The target is small ribosomal subunit protein bS6 from Spirochaeta thermophila.

Target sequence: MTSLAISLKMVRQAEKRRKTVRTYELVCVFRSEQELYAQGKQKTVEVLSKHEAQIQKEEDMGERQLAYQIKKQTRGHYYVWVFNAKPEIISKLEHDLKYIPEVLRFLVTRVDTK

Starting nanobody, numbered sequentially along its chain: EVQLQASGGGFVQPGGSLRLSCAASGSIDSVFAIGWFRQAPGKEREFVSAIYIFGSGRSYYADSVKGRFTISRDNSKNTVYLQMNSLRAEDTATYYCAPLYIGPRGLEYDYWGQGTQVTVSS

Modelled complex:
Amino acid sequence: MTSLAISLKMVRQAEKRRKTVRTYELVCVFRSEQELYAQGKQKTVEVLSKHEAQIQKEEDMGERQLAYQIKKQTRGHYYVWVFNAKPEIISKLEHDLKYIPEVLRFLVTRVDTK
Amino acid sequence: EVQLQASGGGFVQPGGSLRLSCAASGSIDSVFAIGWFRQAPGKEREFVSAIYIFGSGRSYYADSVKGRFTISRDNSKNTVYLQMNSLRAEDTATYYCAPLYIGPRGLEYDYWGQGTQVTVSS
């Protein structure tokens, strides 16, 4: 069985006007223990608010088995936010999310809107 | 453990179309997305497209295939398709599908099984 870690070529291209608001999707994998999951969600909403992200949609995707242990956990609770924000804040948002202990993994992607 | 099987390759003239299938067997409970990758002889493997297999079902494309390829999944969500239109000689490659997971540097993948050959002949 061969495993390769390949980074997606998903380039968050800087807009000519960095002040233009864009739509993003945040997928979080939280600690699945009920109290830690609730704390992780609350802390994540606080980070989004801190960076003036405007939450548009939320989806609870439920608890699932992890493909491998992350911080000694075999399960995680997946949650999705769709939000509007200026592109310039995304790296700051990702930096803050990295230090939330209840967040096992996260992925921020830009959503193409018409 | 999930196993993915790519199929649907073949020979096609430039400008033609093919639809690839990626069928999953085993548990997909830990799989975040299914991705298509391709490798031509003597070249590095490259990302083509990916789709989340749960939630909103968002899809992603490499710049080289945007507007020509469409990734989708069926109602069972255990089969993913890659519709390839307006094919070009440079699309000639072995195509592989793989499960994707969220890693510390973004999406990670493993190869599962053999690929399917796409040949676009001039």
């Amino acid at each position: 069985m061969t495993s390769l870690a390949i980074s997606l070529k998903m380039v968050r291209q800087a807009e000519k006007r960095r002040k233009t608001v864009r739509t993003y999707e945040l997928v979080c994998v939280f600690r699945s223990e009920q109290e830690l999951y609730a704390q992780g969600k609350q802390k994540t909403v606080e980070v989004l608010s801190k960076h003036e992200a405007q939450i548009q949609k939320e989806e609870d995707m439920g608890e699932r088995q992890l493909a491998y242990q992350i911080k000694k956990q075999t399960r995680g609770h997946y949650y999705v936010w769709v939000f509007n924000a200026k592109p310039e804040i995304i790296s700051k948002l990702e930096h803050d999310l990295k230090y939330i202990p209840e967040v096992l993994r996260f992925l921020v992607t830009r959503v193409d809107t018409k | 453990e999930v196993q993915l099987q790519a199929s649907g390759g073949g020979f096609v003239q430039p400008g033609g179309s093919l639809r690839l299938s990626c069928a999953a067997s085993g548990s997909i409970d830990s799989v975040f997305a299914i991705g298509w990758f391709r490798q031509a002889p003597g070249k590095e493997r490259e990302f083509v497209s990916a789709i989340y297999i749960f939630g909103s079902g968002r899809s992603y494309y490499a710049d080289s295939v945007k507007g020509r390829f469409t990734i989708s999944r069926d109602n069972s969500k255990n089969t993913v398709y890659l519709q390839m239109n307006s094919l070009r000689a440079e699309d000639t490659a072995t195509y592989y599908c793989a499960p994707l997971y969220i890693g510390p540097r973004g999406l990670e993948y493993d190869y599962w099984g053999q690929g399917t050959q796409v040949t676009v002949s001039s």

Every structure and binding effect described here is computed, not measured.

Ser30Thr and Arg58Met, when placed in the starting design, are predicted to shift binding unfavorably. The binder's Ser30, in CDR1, lies against the target's Leu66 and Ala67. Its Arg58, in CDR2, forms a salt bridge with the target's Glu25, hydrogen-bonds to Thr109 and the Arg110 backbone, and touches Val111. Methionine cannot supply those charged and polar interactions, but the variant has no reliable placement, and neither edit can be blamed alone. The starting design remains the incumbent.

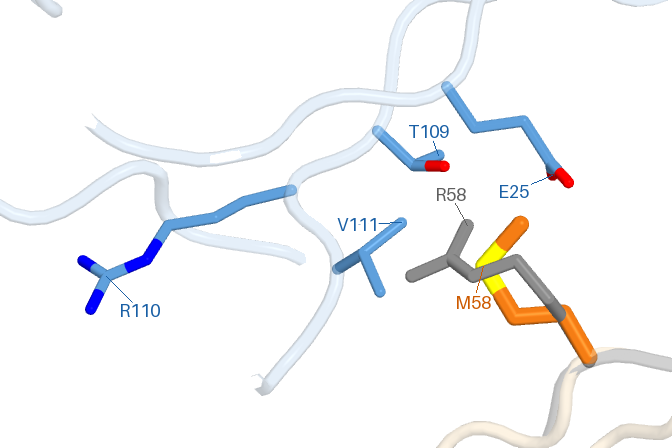
Arg58Met, overlaid on the earlier complex near the target's Glu25, Thr109 and Arg110, with the old side chain gray, the new one orange and target residues blue. In every panel, a dashed line is a polar contact in that particular model; some don't hold up in repeat predictions, and the text doesn't count them.

Here's my read of the prediction for Ile102Phe: probably a loss in affinity. The CDR3 isoleucine rests on the target's Val27, Arg105 and Leu107, and the phenylalanine variant cannot be positioned with confidence. Both residues are hydrophobic, so the likely difficulty is the size and shape of the ring. Ile102 stays.

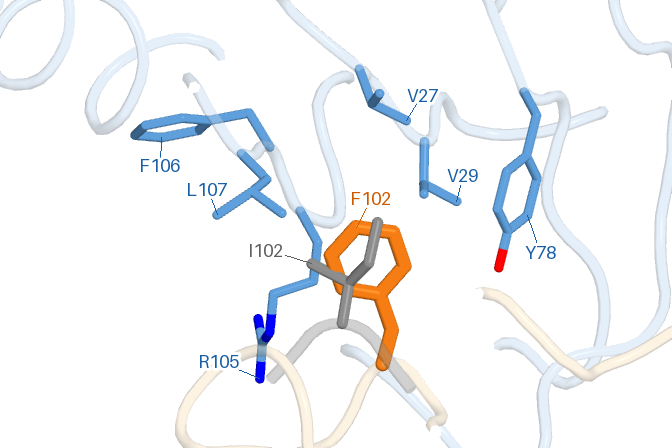
Ile102Phe beside the target's Val27, Arg105 and Leu107.

For the Phe32Leu and Arg58Phe variant, computed affinity falls relative to the incumbent. The binder's Phe32, in CDR1, covers the target's Val27 and Leu107, and leucine offers less surface for that job. Phenylalanine at 58 has no charge to pair with the target's Glu25. Either could matter, and with the complex uncertain, the cause stays open. Both edits are dropped.

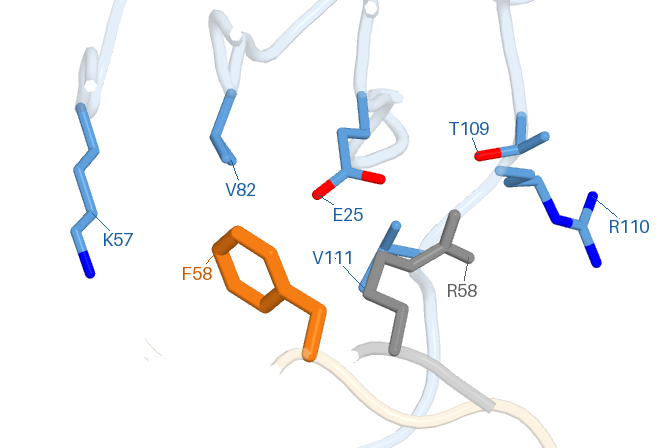
Arg58Phe near the target's Glu25, Thr109 and Val111.

If the binder is edited by Tyr52Asp, it is expected to bind far less strongly. Tyr52, in CDR2, only grazes the target's Glu25, Val27, Leu107 and Thr109. No dependable complex emerges for the variant, but a carboxylate beside an acid and nonpolar side chains would plausibly be both repelled and poorly solvated. The tyrosine is retained.

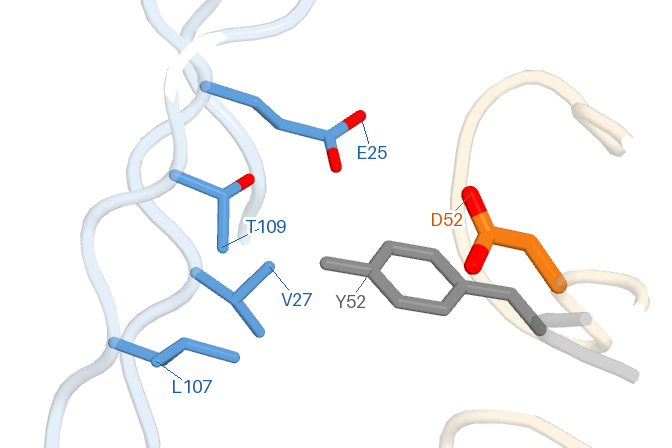
Tyr52Asp with the target's Glu25, Val27, Leu107 and Thr109.

If the binder takes on Pro104Ile and Arg105Leu, its predicted engagement with the target is impaired. In CDR3, Pro104 leans on the target's Arg105, while the binder's own Arg105 just brushes the target's Ala5. The edits make the loop more hydrophobic and leave its placement unresolved, so contacts cannot explain the loss. Neither is kept.

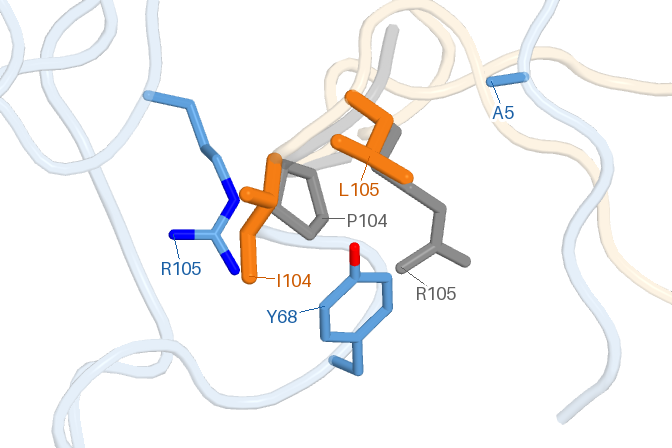
Pro104Ile and Arg105Leu near the target's Ala5, Tyr68 and Arg105.

Asp29Ser, when placed in the incumbent, shifts modelled binding unfavorably. Both side chains at this CDR1 position make only glancing contact with the target's Arg64 and Gln65. The contacts therefore explain little, although aspartate may enjoy a longer-range attraction to the arginine that serine lacks. Asp29 stays.

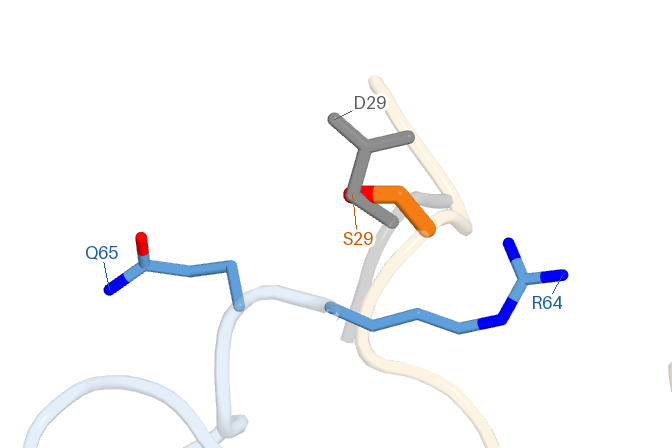
Asp29Ser beside the target's Arg64 and Gln65.

My read on Pro104Gly with Leu107Gly is a large predicted loss in affinity. The binder's Pro104 meets the target's Arg105, and its Leu107 meets the target's Leu8 and Leu107. Glycines remove that packing surface and probably loosen CDR3, which would fit the variant's lack of a well-defined binding mode. The incumbent stands.

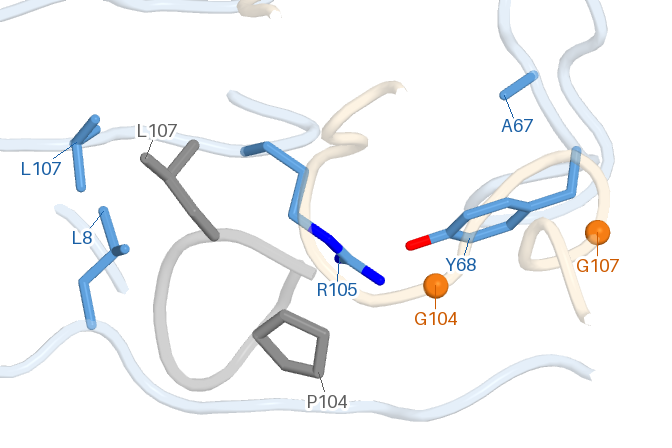
Pro104Gly and Leu107Gly, overlaid on the earlier complex near the target's Leu8, Arg105 and Leu107.

For the Arg58Thr and Pro104Ala variant, predicted affinity rises. Thr58 gives up the arginine's salt bridge and hydrogen bonds and scarcely reaches the target's Glu25, while Ala104 only skims the target's Arg105. Elsewhere, the binder's Ser30 gains contact with the target's Gln65. These mostly thinner contacts do not account for the gain, and neither edit can claim it alone. Both pass into the new incumbent.

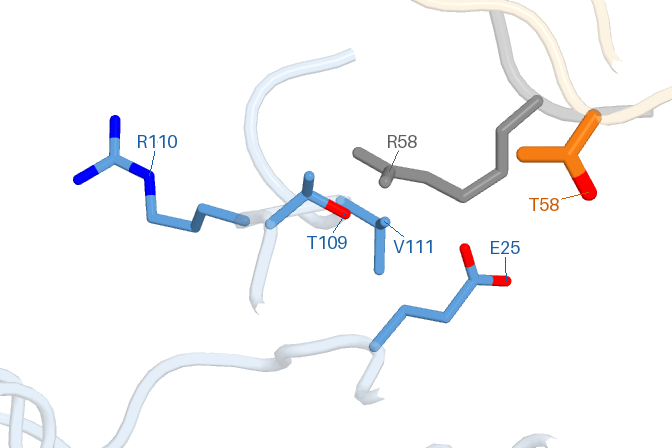
Arg58Thr with the target's Glu25, Thr109, Arg110 and Val111.

Edited by Phe54Asp, the binder is predicted to hold the target much less strongly. The CDR2 phenylalanine nestles against the target's Met61, Arg64 and Tyr78, and no convincing arrangement is found with aspartate. Although an acid might seem to suit Arg64, this patch appears to reward a broad nonpolar face instead. Phe54 remains.

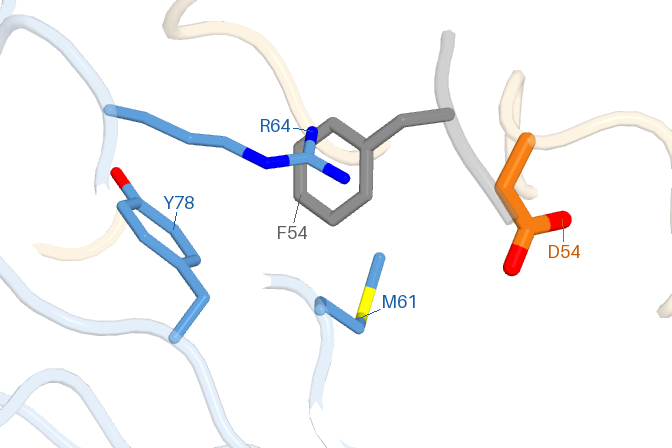
Phe54Asp beside the target's Met61, Arg64 and Tyr78.

If the binder takes on Tyr52Trp and Ile102Gln, its engagement is expected to be severely impaired. In the incumbent, Tyr52 hydrogen-bonds to the target's Glu25 and touches Val27, while Ile102 covers the target's Val27, Arg105 and Leu107. Tryptophan trades the hydroxyl for bulk, and glutamine brings a polar amide to a largely nonpolar site. The variant's position is uncertain and the effects cannot be separated. Both edits are discarded.

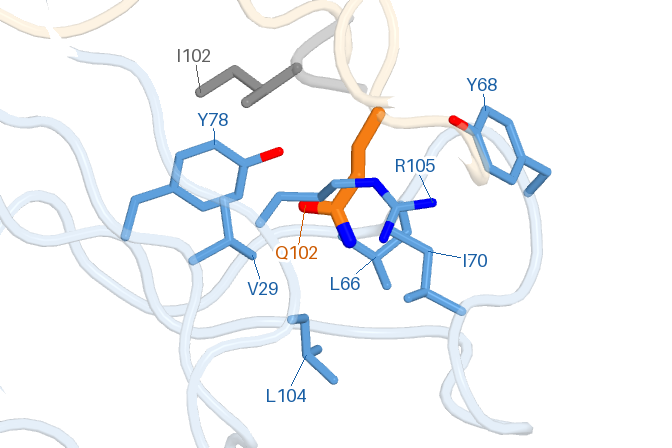
Ile102Gln, overlaid on the earlier complex near the target's Val29, Tyr78 and Arg105.

Phe54Tyr, when placed in the incumbent, moves computed binding in the unfavorable direction. The ring still meets the target's Met61 and Arg64 but loses Tyr78, and a new hydrogen bond from the binder's Tyr52 to the target's Thr109 does not compensate. The added hydroxyl may keep the ring from seating fully. Phenylalanine is kept.

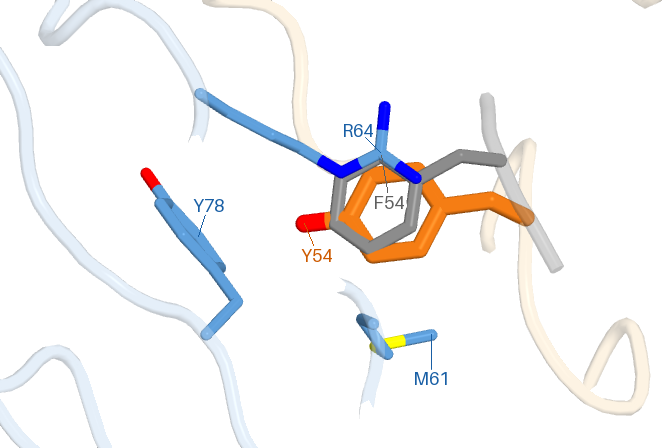
Phe54Tyr with the target's Met61, Arg64 and Tyr78.

Here's my read of the model for Tyr52Arg: probably a gain in affinity. Where tyrosine hydrogen-bonded to the target's Glu25 and touched Val27, arginine forms salt bridges with Glu25 and Glu59 and lies along Met61. The binder's Ser56 also gains side-chain and backbone hydrogen bonds to Glu59. A long cation seems to suit this acidic part of the sheet, consistent with the earlier result for aspartate. Arg52 joins the incumbent.

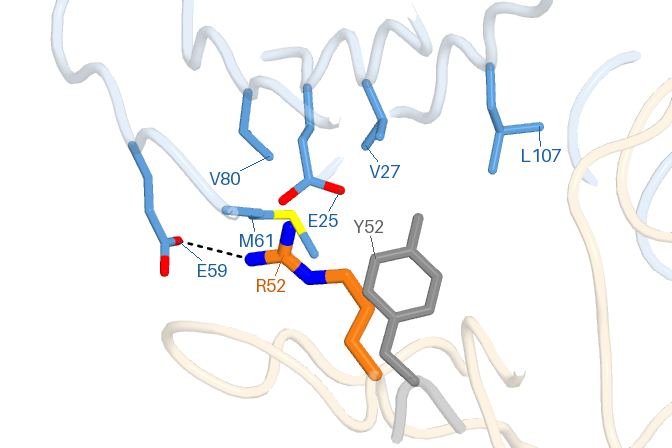
Tyr52Arg among the target's Glu25, Val27, Glu59 and Met61.

For the Ile28Thr and Ile53Ala variant, modelled affinity rises. Neither isoleucine, in CDR1 and CDR2 respectively, has a persistent contact with the target. Afterward Thr28 just reaches the target's Arg64, and Ala53 still makes no lasting contact. The binder shifts, however, and its Asp29 backbone gains a hydrogen bond to Arg64. The benefit may thus be indirect, through how the loops sit. Both edits are carried forward.

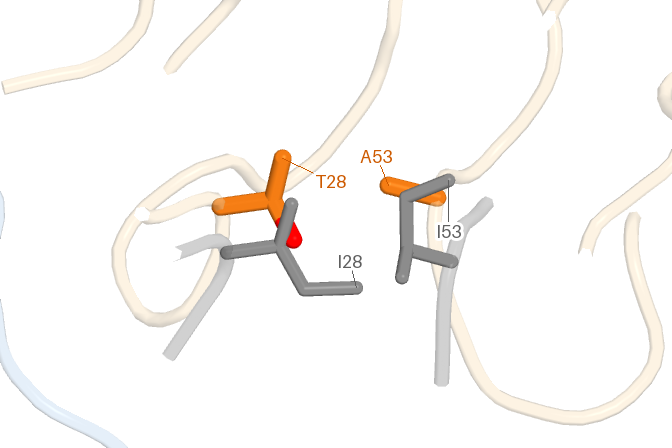
Ile28Thr and Ile53Ala, with no target residue close enough to be drawn.

If the binder is edited by Phe32Ile and Gly55Ser, it is expected to bind far less strongly. Phe32 spans the target's Val27, Tyr78 and Leu107, whereas isoleucine reaches only Tyr78. Ser55 hydrogen-bonds to the target's Glu59, which glycine hardly touched. But the binder moves: its Phe54 leaves the target's Arg64 and Tyr78 for Glu25, and its Ser56 loses the backbone bond to Glu59. New contacts, including one from the binder's Arg52 to the target's Thr109, apparently cannot repay the disrupted aromatic packing. Neither edit survives.

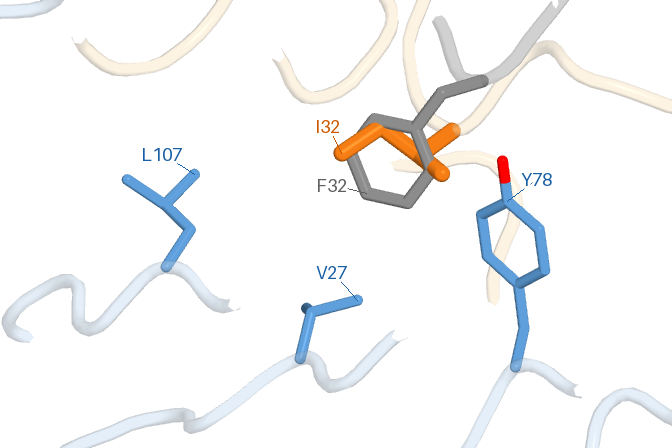
Phe32Ile with the target's Val27, Tyr78 and Leu107.

If the binder takes on Thr58Arg, its predicted engagement is enhanced. Threonine by now hydrogen-bonds to the target's Glu25. The restored arginine packs and forms a salt bridge there, and regains its hydrogen bonds to Thr109 and the Arg110 backbone. The binder's Asp29 also gains a salt bridge with the target's Arg64. This hints that the earlier paired gain owed more to Ala104 than to Thr58, though the surroundings have since changed. Arg58 returns to the incumbent.

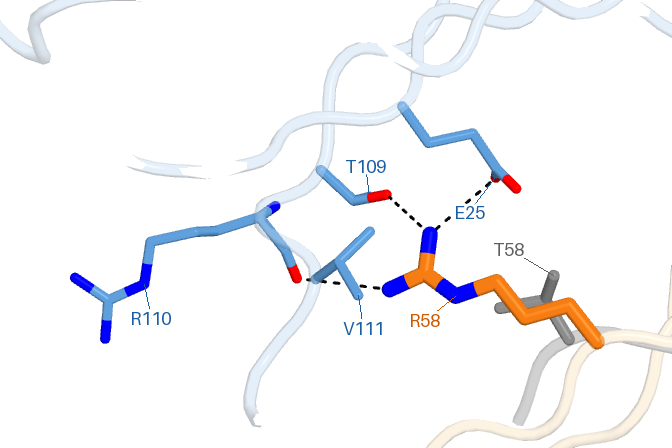
Thr58Arg beside the target's Glu25, Thr109 and Arg110.

Ser30Thr, when placed in the incumbent, leaves computed binding about where it was. Threonine keeps serine's contacts with the target's Leu66 and Ala67 and adds Gln65, but the salt bridge from the binder's Asp29 to the target's Arg64 disappears. The two changes may offset each other. Ser30 stays.

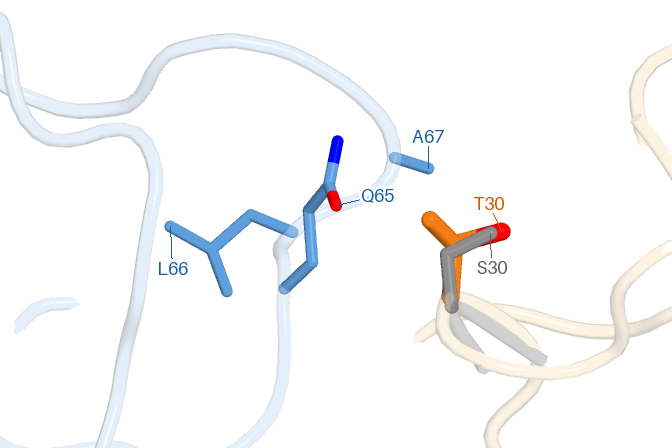
Ser30Thr near the target's Gln65, Leu66 and Ala67, with the old binder overlaid on the new complex.

My read on Phe54Ile with Ser56Asp is a probable loss in predicted affinity. Isoleucine preserves contact with the target's Met61, Arg64 and Tyr78. Asp56, however, replaces serine's hydrogen bonds to the target's Glu59 with a nearby like charge, and the binder's Asp29 loses its salt bridge. Repulsion is a plausible cause, though the loss of the ring may contribute. The incumbent is unchanged.

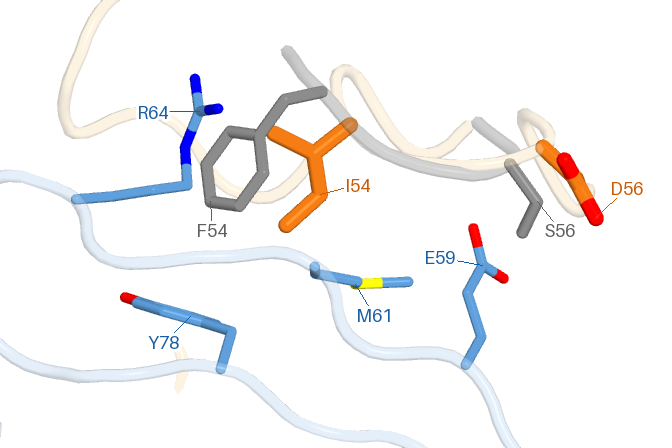
Phe54Ile and Ser56Asp with the target's Glu59, Met61, Arg64 and Tyr78.

For the Phe54Glu and Leu107Asn variant, predicted affinity falls steeply. The edits put polar groups where the binder's Phe54 met the target's Met61, Arg64 and Tyr78, and where its Leu107 met the target's Leu107. No trustworthy complex results. The outcome echoes Phe54Asp, although the asparagine's share is unknown. Both edits are set aside.

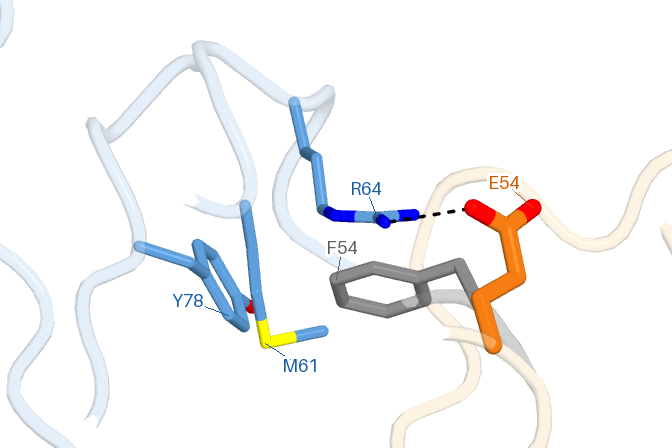
Phe54Glu beside the target's Met61, Arg64 and Tyr78.

The best design overall carries Ile28Thr, Tyr52Arg, Ile53Ala and Pro104Ala. It is predicted to bind far better than the start, with a confidently modelled interface.

Final sequence: EVQLQASGGGFVQPGGSLRLSCAASGSTDSVFAIGWFRQAPGKEREFVSAIRAFGSGRSYYADSVKGRFTISRDNSKNTVYLQMNSLRAEDTATYYCAPLYIGARGLEYDYWGQGTQVTVSS

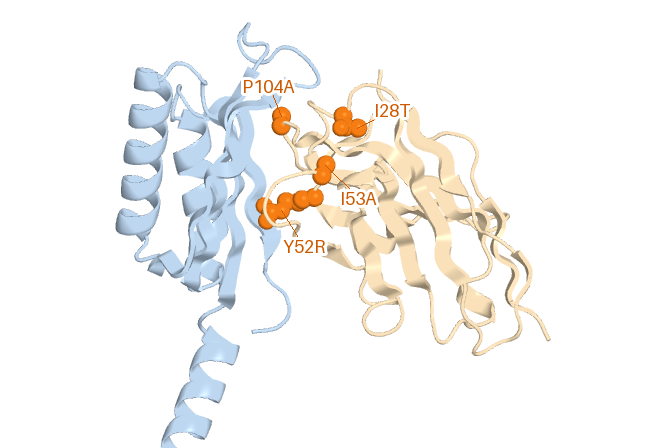
The final complex, with the target pale blue, the binder pale orange and side chains that differ from the start as orange spheres.

Against this target, the predictions favor nonpolar packing on the sheet, bordered by complementary charges. The binder's Phe54 suits the target's Met61, Arg64 and Tyr78, and its Phe32 suits Val27 and Tyr78. Aliphatic side chains at binder positions 102 and 107 cover the area around the target's Leu107. Arginines at binder positions 52 and 58 pair with the target's Glu25, while the binder's Ser56 hydrogen-bonds to Glu59. In CDR1, Asp29 complements the target's Arg64, and a small residue at 30 fits against Leu66 and Ala67. Thr28, Ala53 and Ala104 are favored too, though each arrived in a paired edit.

The predictions argue against acids facing the target's Glu25 or Glu59, a charge or hydroxyl at binder position 54, and an aromatic ring at 102. Less certainly, since the evidence comes from paired edits, they disfavor shrinking the binder's Phe32, making its 102 or 107 polar, and loosening CDR3 with glycines.